# A minibinder sheet against regX3

## The starting design

The starting design was a 68-residue minibinder that laid a four-stranded sheet across helices and loops of the sensory transduction protein regX3 from Alphaproteobacteria. All structures and binding effects described here were computed rather than measured, and may be mistaken.

Target sequence: MLLARLRAQLRQHEQSEEAVFTIGPYTFRPSAKLLVDGKGSKIRLTEKETSILKFLYRAGEKVITREVLLHEVWGYNAGITTHTLETHIYRLRQKIERDPSNAQLLVTEGGGYKLVP

Starting sequence: MIPKEKIFIFITVSTRREFRRAMRRVLRYVRRHRFRLTHVLIEPDETIFEYWDHRGNLLLVSVVFEPQ

Backbone model:
């Protein structure tokens, strides 16, 4: 039924706008593309950085493969050979990790990535 | 397919003038080291350029647009 689908879409939109997540020392607000630490310092995110964090957060510490992330964040089909994801992971680690060379929040594992909030 | 080496260049700009200046420097580097552009990803708040040289090295140039 069209009305039921419309109501579900509006509910989902409202939930997304109000969502606030905790990632390590940060409060993550996807609608504002923002991370805020305990001292109120703000880290701005790009649209794609926000999408990656949101997707991995909702996955509940499950390892998400490179192919799944490319598909879900960029809509890429199998066989795409871009390094866009690796570039974004590198940038995110520079922003959120205490030591980007020893990641504790955004972790590489078993052919993919997970978020350990 | 698997790069021999990966080189990342990260640039943050707030104006079109800053973008043009940064890209002039990148393009000089690209020409000097004989990199070829293979992919461009364009988003409203960022652009990523992928270059490869003949030796199999990958250059990724990430430009983020942040107003001041």
């Amino acid at each position: 039924m069209l009305l039921a689908r419309l109501r579900a879409q509006l509910r989902q939109h409202e939930q997304s706008e109000e969502a606030v997540f905790t990632i390590g020392p940060y409060t993550f607000r996807p609608s504002a593309k923002l991370l805020v630490d305990g001292k109120g310092s703000k880290i701005r995110l790009t649209e794609k950085e926000t999408s990656i964090l949101k997707f991995l957060y909702r996955a509940g510490e499950k390892v998400i493969t490179r192919e799944v992330l490319l598909h879900e964040v960029w809509g890429y089909n199998a066989g795409i050979t871009t390094h866009t994801l690796e570039t974004h992971i590198y940038r995110l680690r520079q922003k959120i990790e205490r030591d980007p060379s020893n990641a504790q929040l955004l972790v590489t594992e078993g052919g993919g990535y997970k978020l350990v909030p | 397919m698997i790069p021999k080496e990966k080189i990342f260049i990260f640039i943050t700009v707030s104006t079109r003038r800053e973008f043009r200046r940064a890209m002039r420097r990148v393009l000089r580097y690209v020409r000097r080291h004989r990199f070829r552009l293979t992919h461009v990803l364009i988003e409203p708040d960022e652009t990523i350029f992928e270059y490869w040289d003949h030796r199999g090295n990958l250059l990724l140039v990430s430009v983020v647009f942040e107003p001041q």

On the binder's first strand, Phe8 rested on target Thr87, and Phe10 on target Tyr90 and Arg91. The second strand brought Leu41 against target Trp74 and Thr84, and Glu43 against target Lys48. Binder Asp45, in the following loop, hydrogen-bonded to the backbone of target Glu47, while binder Glu46 engaged target Thr46, His88 and Arg91. Further along the sheet, Glu50, Leu58 and Leu60 gathered around target His83.

Each variant was made from, and compared with, the best design so far, termed the template. All substitutions were in the binder.

## The acidic hairpin and the fourth strand

For this binder, Glu43Arg+Glu46Asp+Glu66Leu was predicted to hinder binding severely. The variant could not be placed reliably on the target, so its contacts were unknown. An arginine at position 43 may have been repelled by target Lys48, although the substitutions were not separated here.

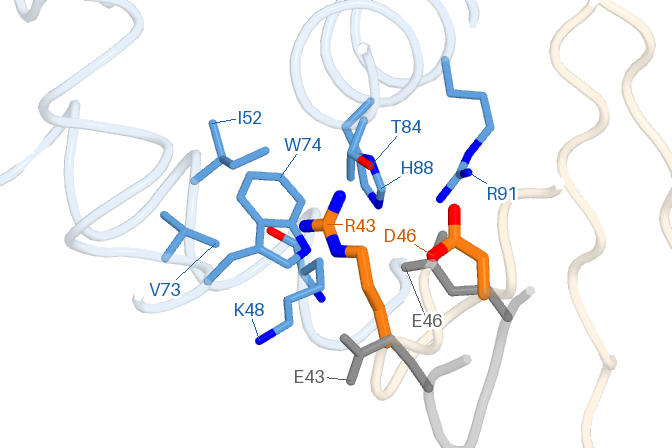
Glu46Asp and Glu43Arg are overlaid on the template's pose near target Lys48, Trp74, His88 and Arg91, with old side chains gray, new ones orange and target residues blue. Here and below, any dashes link polar atoms that lie close in one sampled model; the discussion ignores those that don't recur across predictions.

Against the target, the Leu41Thr+Glu43Asp+Glu66Leu form performed better than the template in the predictions, and replaced it. Binder Thr41 kept the leucine's contact with target Thr84 and added a hydrogen bond to target Tyr76. Binder Asp43 stayed against target Lys48 while hydrogen-bonding to target Trp74, and binder Leu66 settled on target Arg44, which the glutamate had only grazed. Small polar groups plausibly suited the hydroxyl and ring NH of these target aromatics, but the gain belonged to the set.

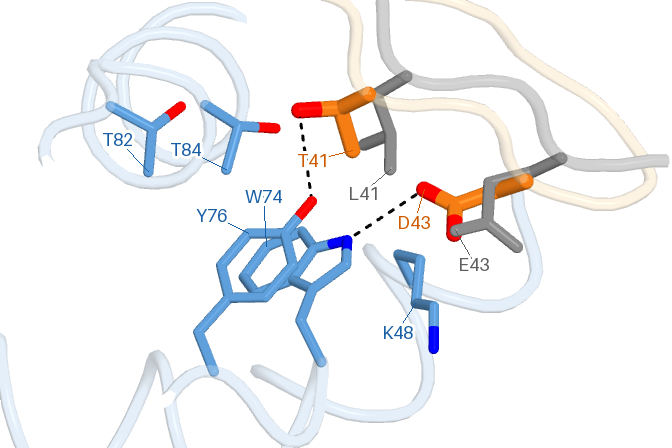
Leu41Thr and Glu43Asp are shown with target Lys48, Trp74, Tyr76 and Thr84.

The Pro44Asp+Trp52Leu+Leu66Tyr variant was expected to bind worse than this new template. Binder Tyr66 extended the leucine's contact, touching target Leu45 and hydrogen-bonding to target Lys95 and the Arg44 backbone. However, binder Asp44 brought a negative charge close to target Glu47, and position 52 lost its marginal contact with target His83. These costs may have outweighed the added bonds.

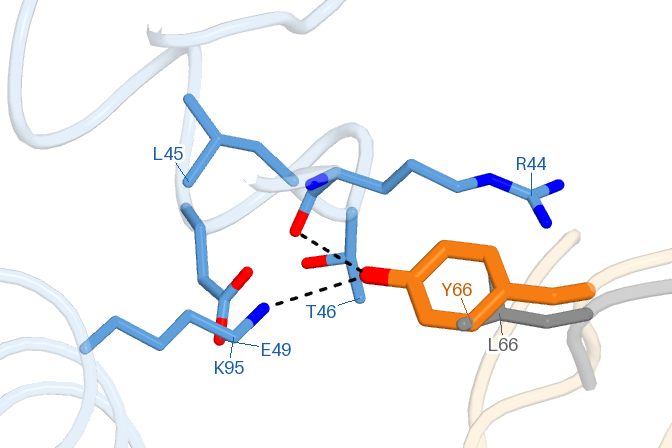
Leu66Tyr is shown with target Arg44, Leu45 and Lys95.

Carrying Phe10Tyr+Asp45Glu+Glu46Met, the binder fell far below the template in modelled binding. Its Tyr10 and Glu45 largely preserved the earlier contacts. Its Met46 lay against target His88 and Arg91, but lacked the glutamate's hydrogen bonds to target Thr46 and His88 and its salt bridge to Arg91. Removing the carboxylate from this polar site was a likely cause.

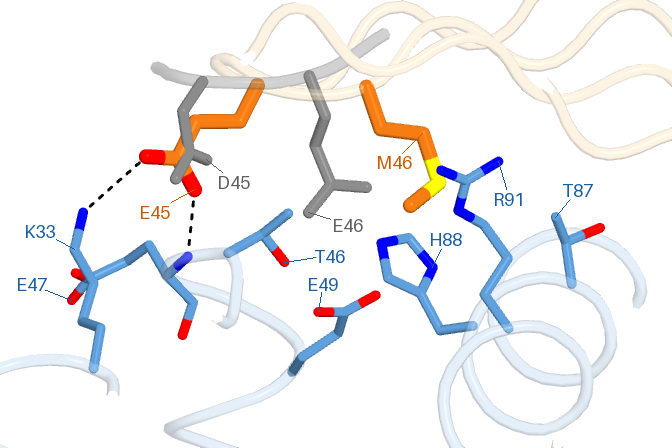
Asp45Glu and Glu46Met are shown with target Lys33, Glu47, His88 and Arg91.

Phe10Tyr+Asp45Asn+Leu66His was computed to impair binding greatly. Binder Asp45 had formed a salt bridge with target Lys33 and a hydrogen bond to the backbone of target Glu47, whereas the neutral asparagine held no lasting contact. Binder Tyr10 retained target Arg91 but not Tyr90, and binder His66 still met target Arg44. The loop had perhaps lost a charged anchor.

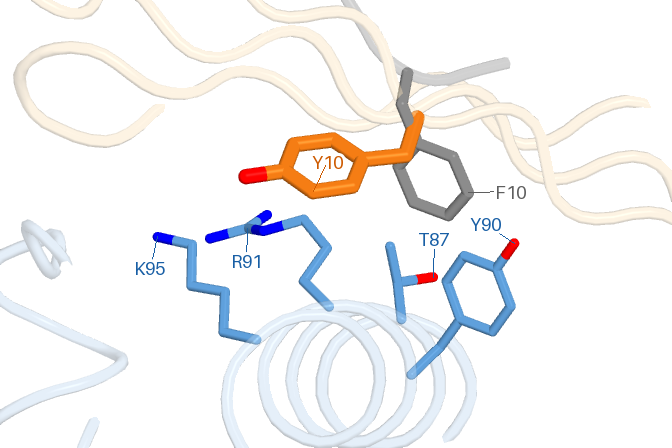
Phe10Tyr is shown with target Thr87, Tyr90 and Arg91.

The His39Asn+Asp43Glu+Leu66Glu form performed on a par with the template in predicted binding and was not adopted. The longer binder Glu43 hydrogen-bonded to target Thr84 and His88 as well as Trp74. Meanwhile, position 39 almost lost touch with target Thr82, and position 66 released target Arg44, so gains and losses may have cancelled.

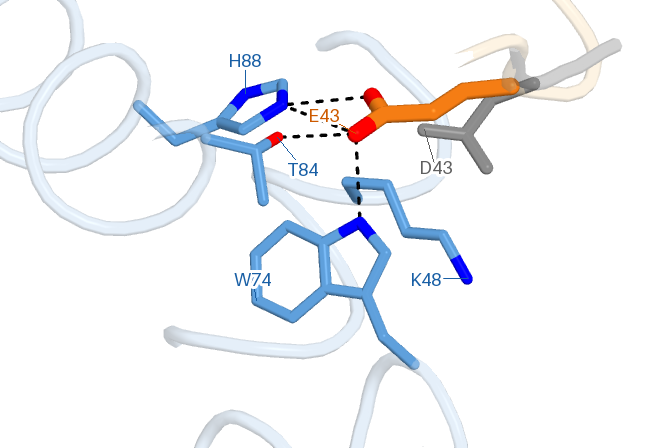
Asp43Glu is shown with target Lys48, Trp74, Thr84 and His88.

## The centre of the sheet and the loops

The Thr41Phe+Ile48Ser+Ser62Tyr variant was predicted to bind far worse, and no dependable arrangement of the complex emerged. In the template, Ile48 had covered target Thr84, Thr87 and His88, while binder Thr41 and Ser62 had hydrogen-bonded to target Tyr76 and Arg91, respectively. Shrinking the central residue while enlarging the others probably spoiled the fit.

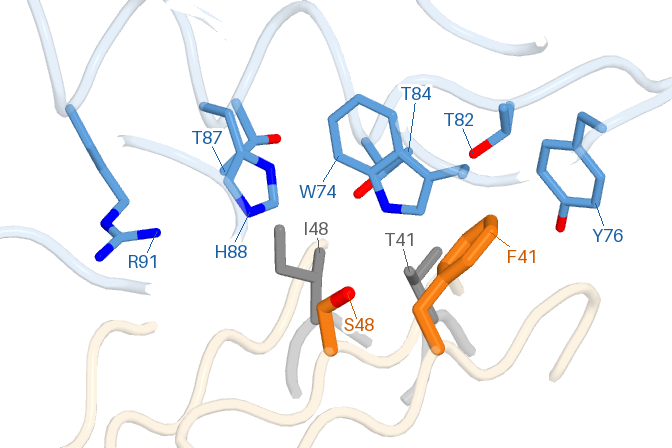
Thr41Phe and Ile48Ser are shown with target Tyr76, Thr84, Thr87 and His88.

With Glu46Asp alone, the binder outperformed the template in computed binding and became the new template. Its Asp46 preserved the hydrogen bonds to target Thr46 and His88 and the salt bridge to target Arg91, and both it and binder Val64 now lay against that arginine. The same charge on a side chain one methylene shorter may have allowed a closer approach. The substitution's earlier appearance in a losing combination had concealed its value.

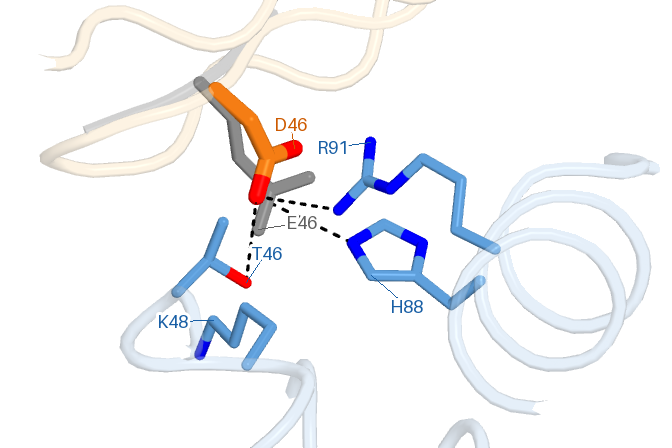
Glu46Asp is shown with target Thr46, Lys48, His88 and Arg91.

Pro44Asp by itself was predicted to weaken binding sharply. The proline had rested on target Glu47, but the aspartate found no stable partner. Binder Asp45, Asp46 and Leu66 also lost their packing against target Glu47, Arg91 and Arg44, respectively. Proline restricts the backbone and may have held the loop in shape, whereas another acid was probably unwelcome near target Glu47.

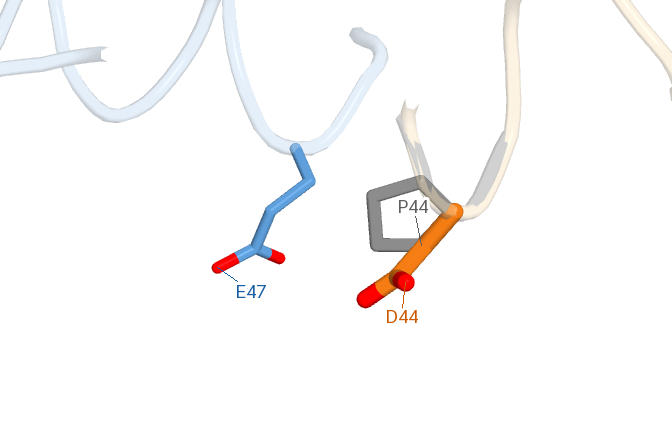
Pro44Asp is shown beside target Glu47.

The Ser14Thr+Pro44Asp+Tyr51Phe form fared far worse than the template in the calculations, which gave it no trustworthy placement. Neither Ser14 nor Tyr51 of the binder had consistently touched the target. Losing the proline, already damaging alone, could have been sufficient.

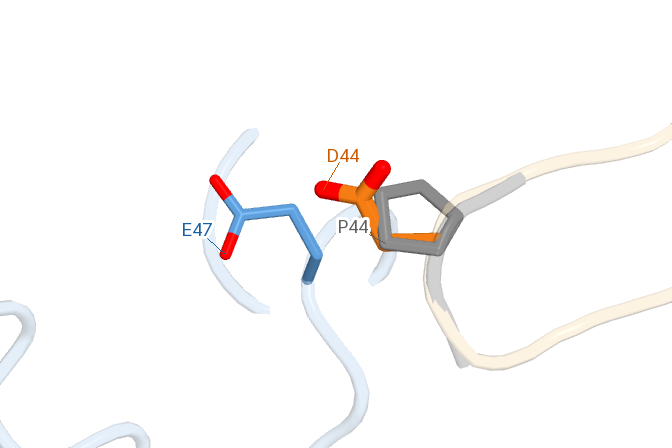
The Pro44Asp substitution of this variant is shown with target Glu47.

The Asp45Glu+Glu50Lys+Leu58Gln variant was expected to bind much less well, and its position on the target was unresolved. Binder Glu50 had hydrogen-bonded to target Thr82 and His83, including the latter's backbone, and binder Leu58 had leaned on the same histidine. Lysine cannot replace a carboxylate as a hydrogen-bond acceptor, which suggested one explanation, although the other substitutions may have contributed.

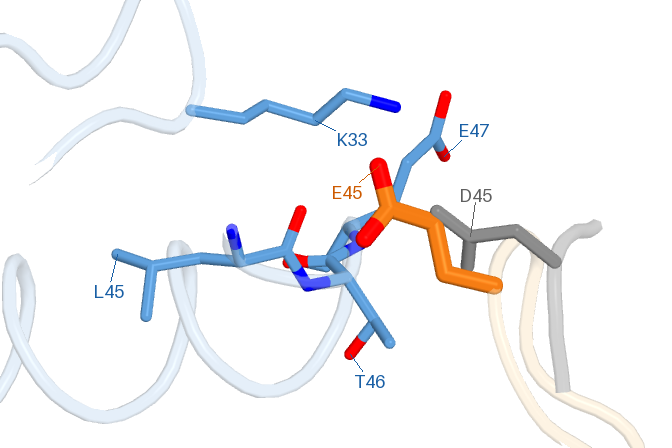
Asp45Glu is overlaid on the template's pose near target Lys33, Thr46 and Glu47.

Bearing only Ser14Thr, the binder roughly matched the template in predicted binding, and the template was retained. Neither side chain at this loop position engaged the target steadily. The hydrogen bond from binder Asp46 to target Thr46 and the contact of binder Leu66 with target Arg44 disappeared without evident cost.

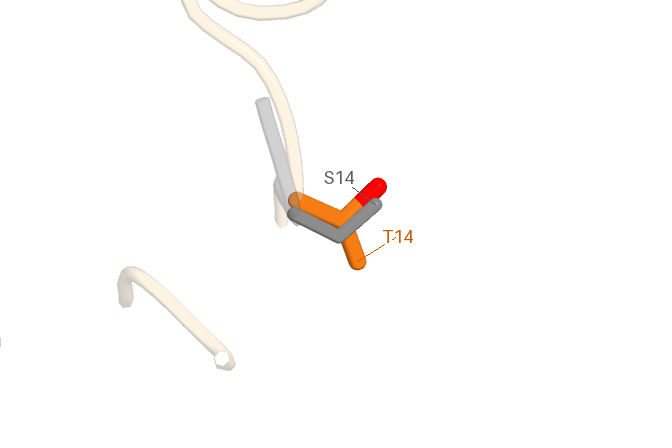
Ser14Thr is shown with no target residue near enough to draw.

## The strands facing target Trp74, His83 and Arg91

Asp43Pro+Glu50Arg+Val64Met was modelled as strongly hindering binding and yielded no reliable complex. It removed the binder acids that had hydrogen-bonded to target Trp74, Thr82 and His83, and lengthened a side chain that had fitted against target Thr46 and Arg91. Proline, which lacks a backbone NH, may also have disturbed the second strand.

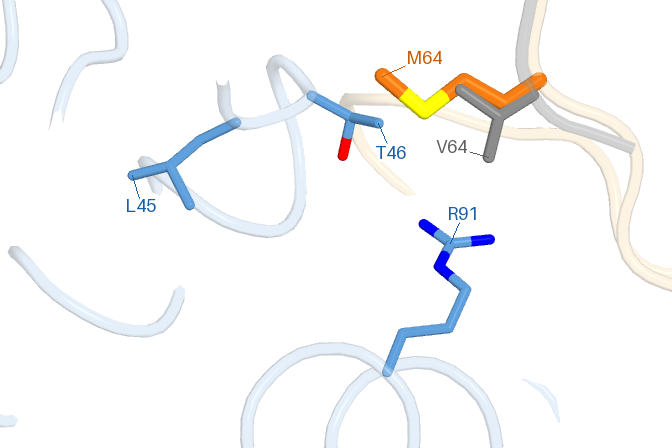
Val64Met is overlaid on the template's pose near target Leu45, Thr46 and Arg91.

Against the target, the Thr41His+Asp43Glu+Pro44Asp form was predicted to perform far below the template. Position 41 exchanged its contacts with target Trp74, Tyr76 and Thr84 for a hydrogen bond to target Thr82. Binder Glu43 again bonded to target Trp74, Thr84 and His88, but binder Asp44 sat near the like-charged target Glu47. Binder Asp45 and Asp46 lost packing as they had with Pro44Asp alone, making that substitution the leading suspect.

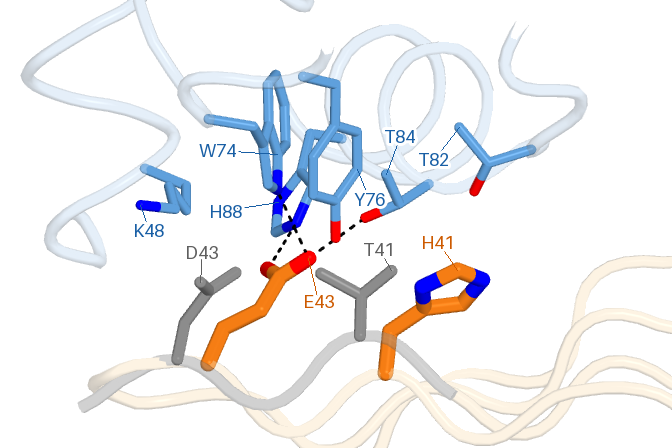
Asp43Glu and Thr41His are shown with target Trp74, Tyr76, Thr82, Thr84 and His88.

The Thr41Gln+Ile48Asn+Ser62Asn variant bound far worse in the predictions. Binder Gln41 kept the threonine's partners, but binder Asn48 engaged only target Thr87, where isoleucine had also covered Thr84 and His88. Position 62 lost its hydrogen bond to target Arg91. New hydrogen bonds elsewhere apparently could not compensate for the changes at the centre.

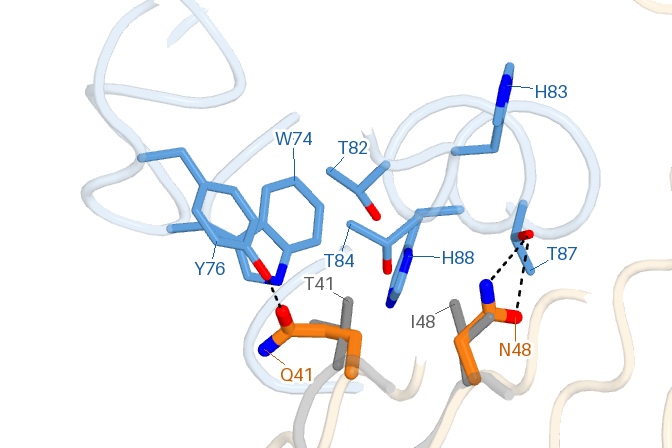
Thr41Gln and Ile48Asn are shown with target Tyr76, Thr84, Thr87 and His88.

Carrying Leu60Phe, the binder greatly underperformed the template in computed binding and could not be positioned with any certainty. The leucine, on the fourth strand, had lain against target His83. Since phenylalanine is also hydrophobic, the size or shape of its rigid ring was the likelier problem.

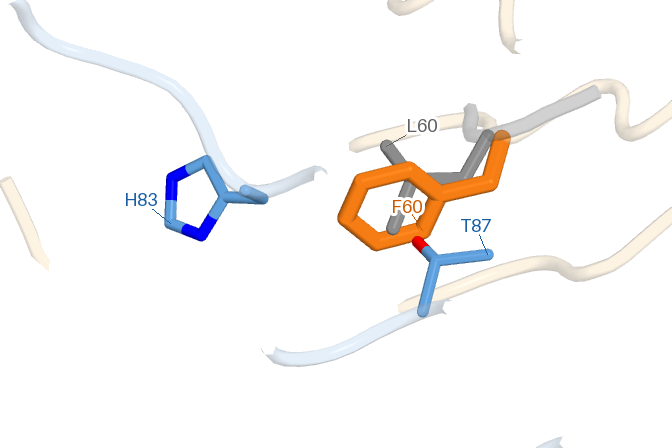
Leu60Phe is shown with target His83 and Thr87.

Phe10Ser+Pro44Asp+Arg55Glu was predicted to harm binding severely, again without a credible bound arrangement. Serine was presumably too small to replace the ring that had covered target Tyr90 and Arg91, while binder Arg55 had made no persistent contact. The accompanying loss of Pro44 prevented a separate judgement of either substitution.

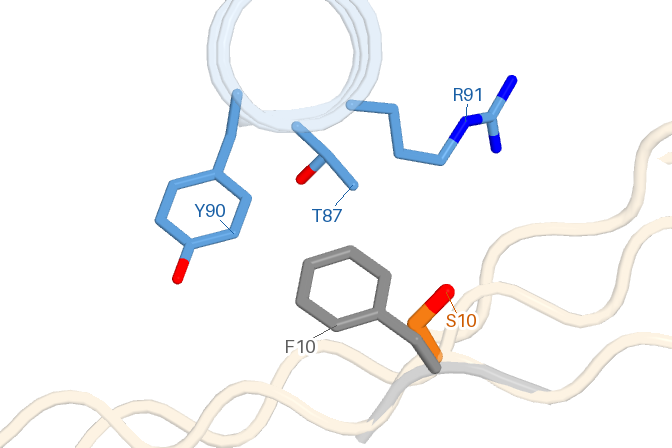
Phe10Ser is overlaid on the template's pose near target Thr87, Tyr90 and Arg91.

## Behind the binding face and along the second strand

The Val30Ile+Val40Ile+Leu59Phe form performed better than the template in modelled binding and was carried forward. These positions, in the helix and the second and fourth strands, had no steady contact with the target before or after. Binder Ser62 gained packing against target Arg91, and binder Leu66 a backbone hydrogen bond to target Arg44, while binder Asp46 and Val64 lost packing. The contacts did not clearly explain the gain; the larger hydrophobic residues may have supported the sheet from within.

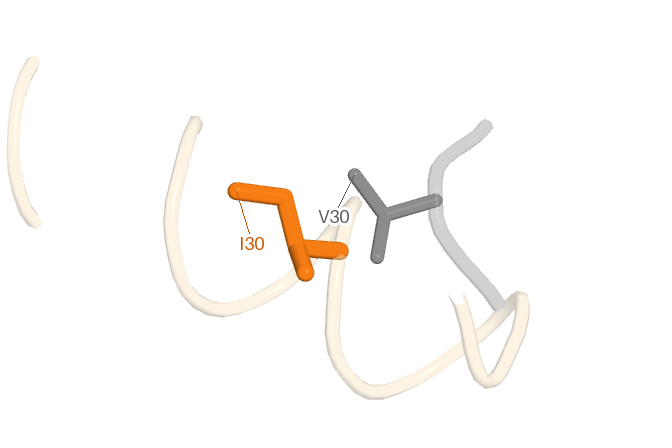
Val30Ile is shown with no target residue near enough to draw.

The Asp43Trp variant was expected to bind far worse. The tryptophan touched target Lys48 and Trp74 but gave up the aspartate's hydrogen bond to the latter. Binder Asp45 also lost its salt bridge to target Lys33, and binder Ile48 its contact with target His88, suggesting that the bulky ring had shifted the sheet.

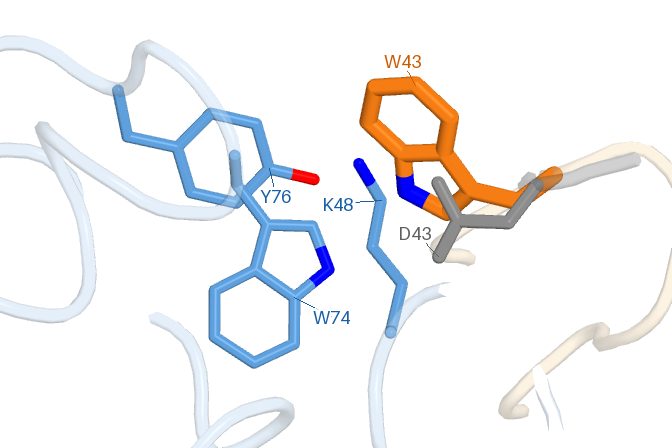
Asp43Trp is shown with target Lys48, Trp74 and Tyr76.

## The interface as a whole

The best design carried Val30Ile+Val40Ile+Leu41Thr+Glu43Asp+Glu46Asp+Leu59Phe+Glu66Leu. It was predicted to bind far better than the starting design, through a confidently modelled interface.

Final sequence: MIPKEKIFIFITVSTRREFRRAMRRVLRYIRRHRFRLTHITIDPDDTIFEYWDHRGNLFLVSVVFLPQ

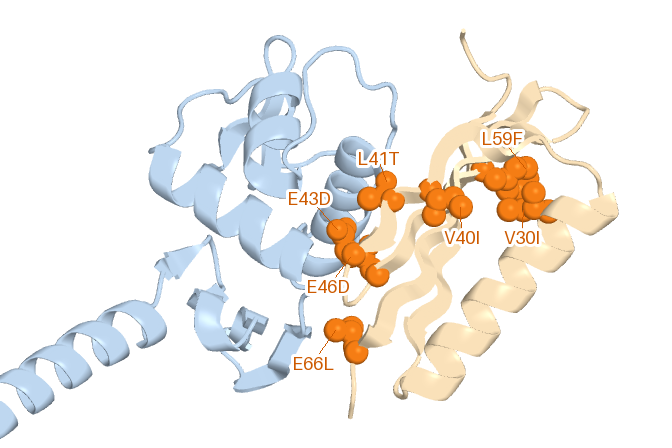
The final complex is shown with the target pale blue, the binder pale orange and side chains that differ from the start as orange spheres.

The predictions favored a binder with precisely placed acids: Asp43 beside target Lys48 and Trp74, Asp45 paired with target Lys33, Asp46 engaging target His88 and Arg91, and Glu50 at target Thr82 and His83. Aspartate was preferred to glutamate at position 46, whereas glutamate at 43 was tolerated in one combination. Binder Pro44 was best retained, since every variant with aspartate there fared worse.

Around these charges, the favored binder set Phe8 and Phe10 against target Tyr90, Ile48 over target Thr84, Thr87 and His88, and Leu58 and Leu60 against target His83. A small polar Thr41 and a nonpolar Leu66 were favored only as part of a set, as were the larger hydrophobic residues away from the interface. The predictions argued directly against tryptophan at binder position 43 and phenylalanine at 60. Less directly, through combined substitutions, they argued against neutralizing or reversing the interface acids and against making position 48 polar.